Biochemist: The target is an OmpR/PhoB-type domain-containing protein from Enterococcus: MIKLGVIILSGEADFQNLELSSTGEIEFLEINNNDFSIVQTIDGVIIVDEHQQSISKSCGLITQLRNHPKLLIWMYGKEISEVNRLIYLQLGVDGNITEKEKQELFLIVRNTVSRIKQNKKENKELHLFKLHKKNQSVLTAEGKEISLTNLEFKALNHLCQQPGQALSYSELSQGIWGENIEQYRPRLANVIFHIREKLEQEPYNFHVIKTVRSIGYMFVPPV

The starting minibinder is: SEDEELIYRVRHMRNVKEAKHRPLGGGEVEIDIIILSERLREALKEFVKSVLKDIPYKLTIELD

Structural biologist: Every structure and outcome here is a computed prediction, with no laboratory measurement behind it.

Biochemist: What do p.Met13Thr and p.Arg14Leu do together in the binder's loop?

Structural biologist: The pair scores below the starting design, which remains the working design. Neither version has a reliable placement on the target, so contacts cannot explain the drop.

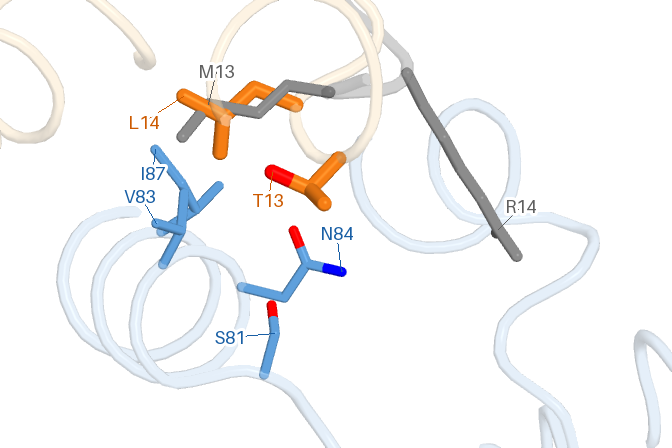
Mutations p.Met13Thr and p.Arg14Leu near target Val83, Asn84 and Ile87, with the old binder overlaid on the new pose, old side chains gray, new ones orange and target residues blue. Dashes in these pictures mark polar contacts in a single prediction; only those that persist from model to model count as bonds in the text.

Biochemist: And p.Leu40Phe with p.Phe47Thr, in helix 2?

Structural biologist: They are predicted to weaken binding and are dropped. One adds an aromatic ring and the other removes one, but the pose stays uncertain and neither can be singled out.

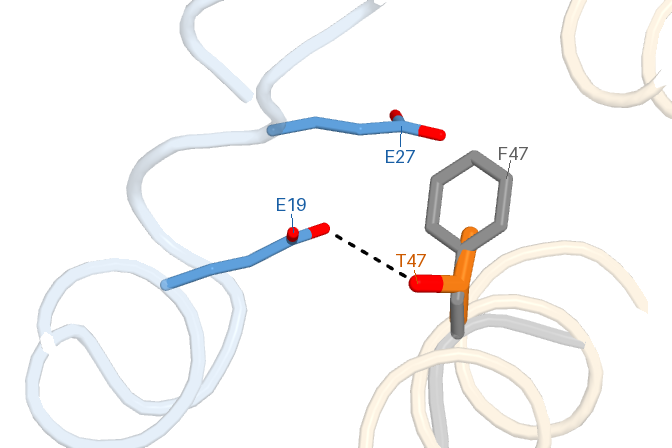
Mutation p.Phe47Thr near target Glu19 and Glu27, with the old binder overlaid on the new pose.

Biochemist: How does p.Arg14Lys fare?

Structural biologist: It is expected to reduce affinity, so Arg14 stays. Lysine keeps the loop's positive charge, but without a trustworthy pose the cause is unclear.

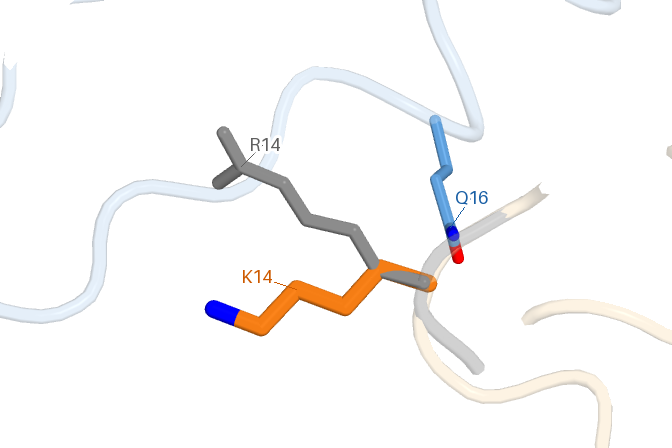
Mutation p.Arg14Lys near target Gln16, with the old binder overlaid on the new pose.

Biochemist: What about p.Tyr8Asn in helix 1?

Structural biologist: It scores level with the working design and is not kept. Trading the ring for a small amide leaves the binder's placement unresolved.

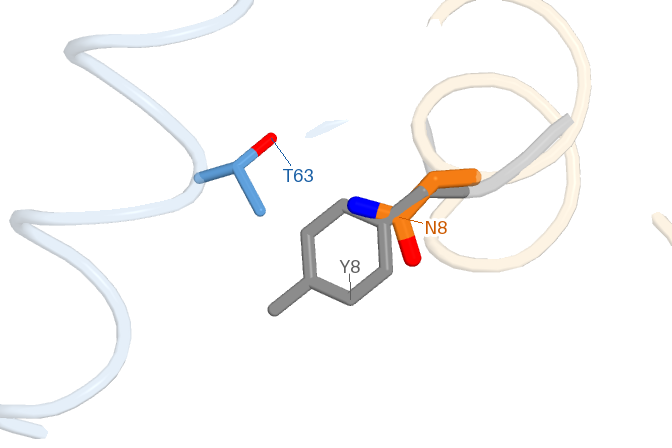
Mutation p.Tyr8Asn beside target Thr63.

Biochemist: What happens with p.Asn15Asp in the loop?

Structural biologist: This is predicted to strengthen binding and becomes the working design. A credible pose now appears, with the binder's Asp15 resting against target Gln90 and hydrogen bonding to it through both backbone and side chain. A carboxylate is a good acceptor for glutamine's amide hydrogens, though with no reliable earlier pose I cannot say that explains the gain.

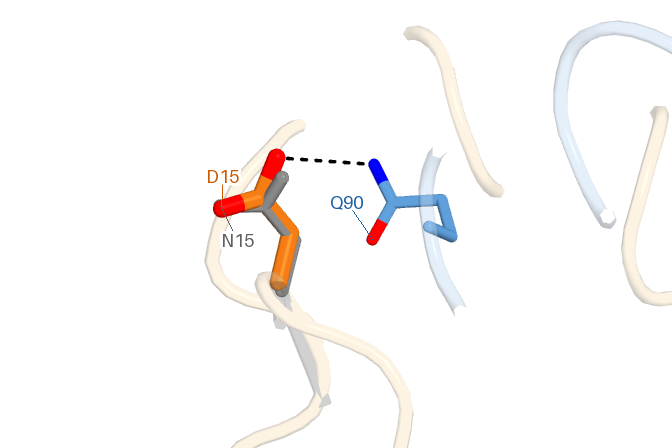
Mutation p.Asn15Asp beside target Gln90.

Biochemist: And p.Ser50Ala in helix 2?

Structural biologist: Predicted binding is essentially unchanged, and the working design stands. Serine and alanine both just graze target Ile55, so the hydroxyl seems to contribute little.

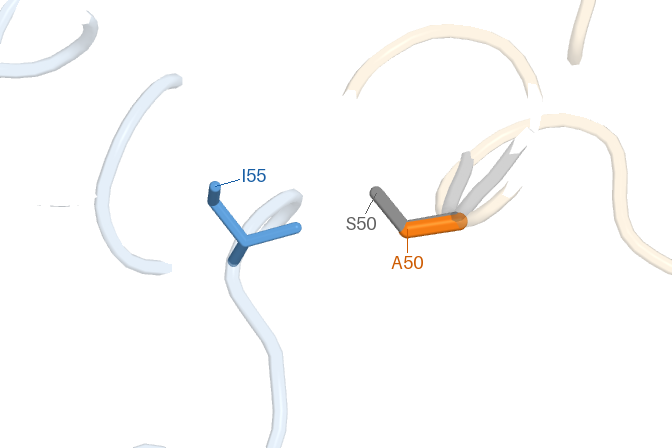
Mutation p.Ser50Ala beside target Ile55.

Biochemist: Suppose p.His12Arg in helix 1 accompanies p.Ser50Ala?

Structural biologist: That combination is expected to enhance affinity, and both mutations enter the working design. The binder's His12 lay against target Thr63; arginine keeps that contact and also reaches target Asn67 with a hydrogen bond. Ala50 still only brushes the target's Ile55 and was neutral alone, so the longer side chain at position 12 is the likely contributor.

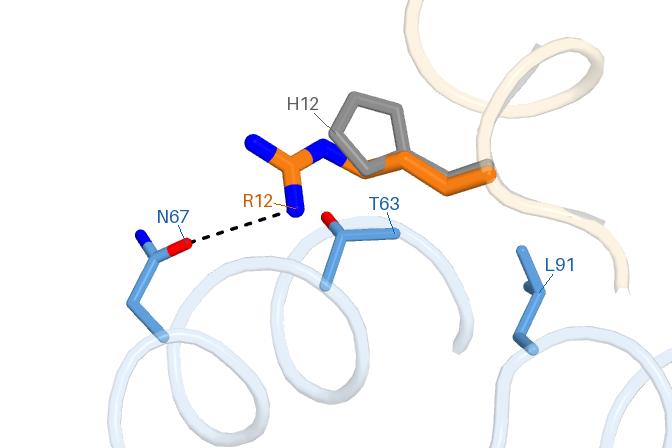
Mutation p.His12Arg with target Thr63, Asn67 and Leu91.

Biochemist: What does p.Arg9Phe do, also in helix 1?

Structural biologist: It scores far above the working design and takes its place. The binder's Arg9 hydrogen bonded to the backbone and side chain of target Ser56 while leaning on Cys59 and Thr63. Phenylalanine gives up those bonds and lies across target Ser56, Cys59, Gly60 and Thr63. Glycine has no side chain, so this helical surface probably offers room for a flat ring, which can be buried without the cost of stripping water from a charge.

Elsewhere, binder Glu5 gains a hydrogen bond to target Ser56. Binder Arg12 loses its bond to target Asn67, and binder Ala43 loses contact with target Ile87.

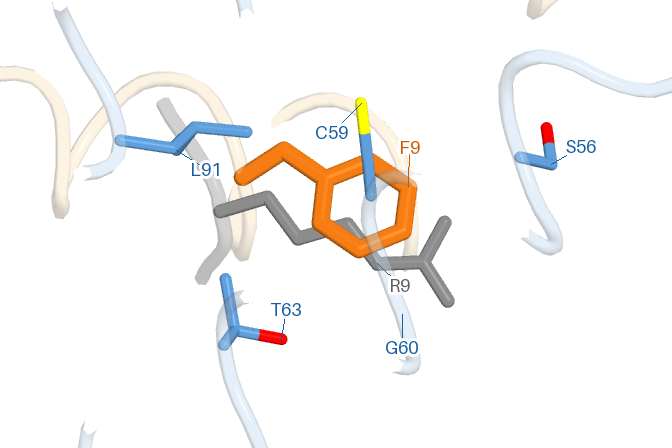
Mutation p.Arg9Phe with target Ser56, Cys59, Gly60, Thr63 and Leu91.

Biochemist: How does p.Arg12Lys compare?

Structural biologist: Expected affinity is about the same, so Arg12 is retained. Both side chains lie against target Thr63, suggesting that either long hydrocarbon stem serves and the guanidinium tip is dispensable here.

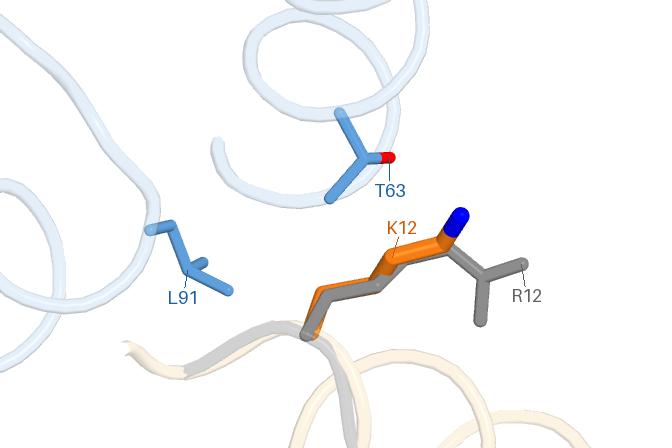
Mutation p.Arg12Lys with target Thr63 and Leu91.

Biochemist: And p.Tyr8Phe?

Structural biologist: The design scores on a par with the working one, which keeps Tyr8. Either ring rests on target Thr63, so the tyrosine hydroxyl appears unnecessary.

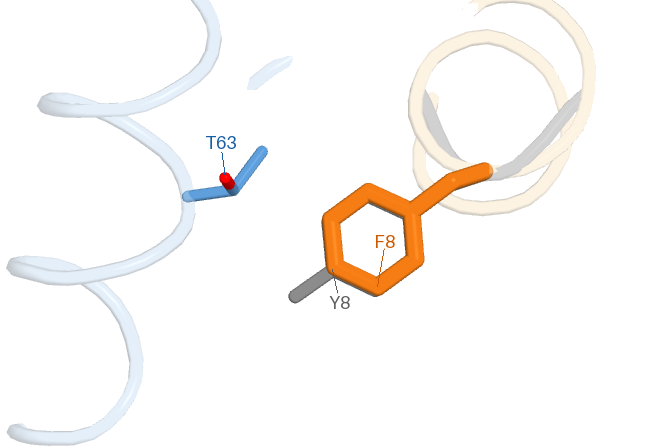
Mutation p.Tyr8Phe beside target Thr63.

Biochemist: What comes of p.Arg12Gly?

Structural biologist: Glycine is predicted to weaken binding and is set aside. The packing against target Thr63 disappears, leaving only glancing contact with target Gln90 and Leu91. Histidine, arginine and lysine all reached that threonine, so the missing side chain is a plausible cause. Glycine's flexibility may also loosen the end of the binder's helix 1.

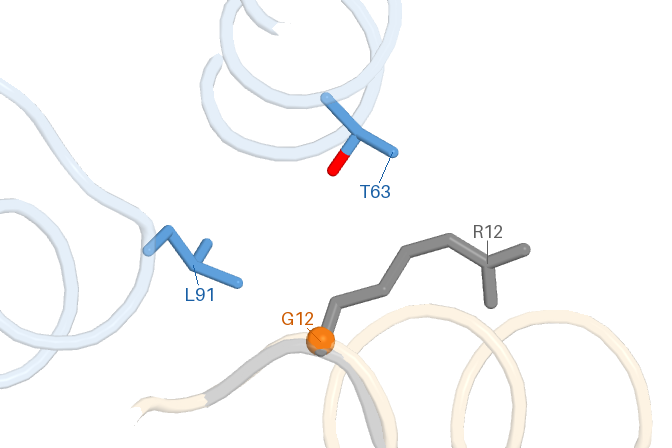
Mutation p.Arg12Gly with target Thr63 and Leu91.

Biochemist: What about p.Met13Asn in the loop?

Structural biologist: It is expected to reduce affinity sharply, so Met13 stays. The binder's methionine nestles against target Ile87, Gln90 and Leu91, whereas with asparagine the complex no longer has a dependable pose. A flexible, nonpolar side chain suits that largely hydrophobic patch, and a short polar amide probably cannot cover it.

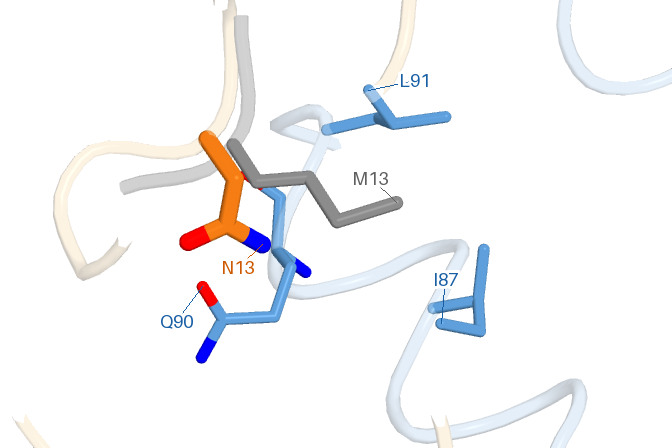
Mutation p.Met13Asn with target Ile87, Gln90 and Leu91, the variant overlaid on the earlier design's pose.

Biochemist: And p.Met13Tyr together with p.Ala50Phe?

Structural biologist: This design scores far below the working design, and neither mutation is kept. The binder's Met13 had covered the same patch and its Ala50 had skimmed target Ile55, but now the whole placement is uncertain. Either bulky ring might crowd the interface; since they arrive together, I cannot tell which matters.

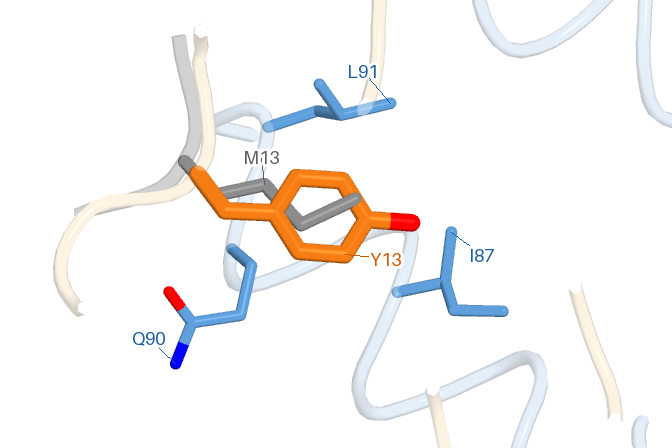
Mutation p.Met13Tyr with target Ile87, Gln90 and Leu91.

Biochemist: What happens with p.Asp15Asn plus p.Asp32Glu?

Structural biologist: Predicted binding holds steady, and the working design is unchanged. Binder position 32, in strand 2, has no lasting target contact with either residue. Asn15 reproduces the packing and hydrogen bonds that Asp15 makes with target Gln90, as an amide can also accept a hydrogen bond. The negative charge therefore looks unnecessary in this background, and these contacts do not explain aspartate's earlier advantage.

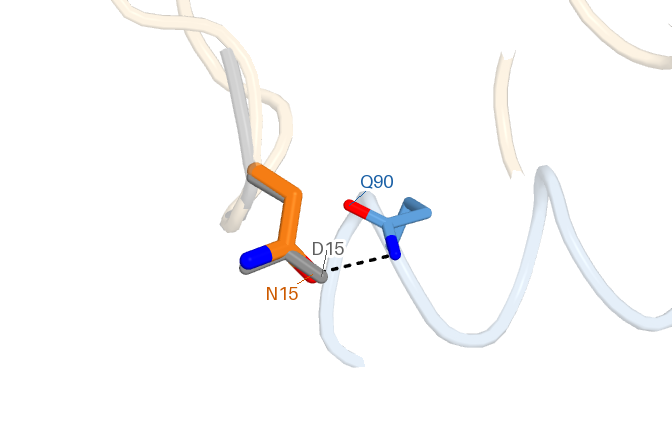
Mutation p.Asp15Asn beside target Gln90.

Biochemist: How does p.Tyr8Thr fare?

Structural biologist: It makes no real difference to expected affinity and is not adopted. The smaller threonine loses the ring's contact with target Thr63, and binder Glu5 loses its bond to target Ser56. Meanwhile, binder Arg12 gains hydrogen bonds to target Asn67 and the backbone of Thr63, which may compensate.

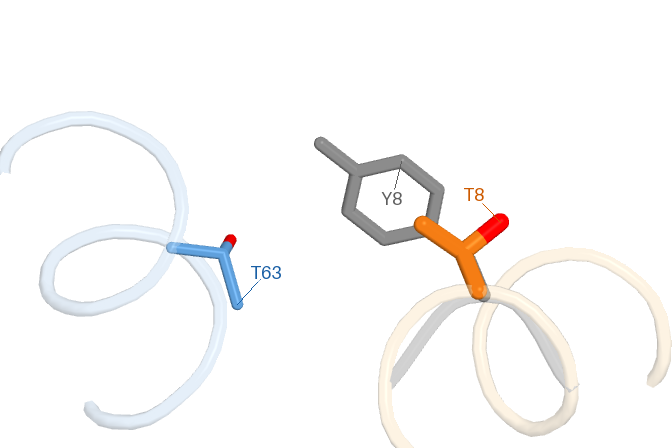
Mutation p.Tyr8Thr beside target Thr63.

Biochemist: Which design comes out best overall?

Structural biologist: The one carrying p.Arg9Phe, p.His12Arg, p.Asn15Asp and p.Ser50Ala. It scores far above the start and has a confidently predicted interface: SEDEELIYFVRRMRDVKEAKHRPLGGGEVEIDIIILSERLREALKEFVKAVLKDIPYKLTIELD

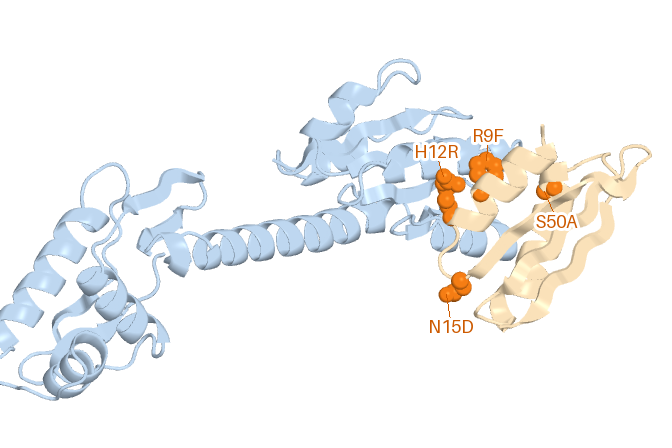
The final complex, with the target pale blue, the binder pale orange and side chains that differ from the start as orange spheres.

Biochemist: So what does this target want from a binder?

Structural biologist: The predictions favor nonpolar cover for its helical surface, edged with hydrogen bonds. The clearest preferences are phenylalanine at binder position 9, over target Ser56, Cys59, Gly60 and Thr63, and flexible, hydrophobic methionine at 13, against target Ile87, Gln90 and Leu91. Position 12 suits a long side chain, arginine or lysine, along target Thr63. Position 15 suits aspartate or, in the later background, asparagine, which joins the backbone of binder Arg14 in hydrogen bonding to target Gln90.

From the binder's helix 2, Leu40 and Ala43 meet target Leu86, Glu46 meets Val83, and Phe47 meets Ile55, Cys59 and Ile87, though none is mutated alone. Binder position 8 is tolerant, and serine or alanine serves at 50. The predictions argue against arginine at 9, glycine at 12, asparagine at 13, and bulky rings at 13 and 50 together.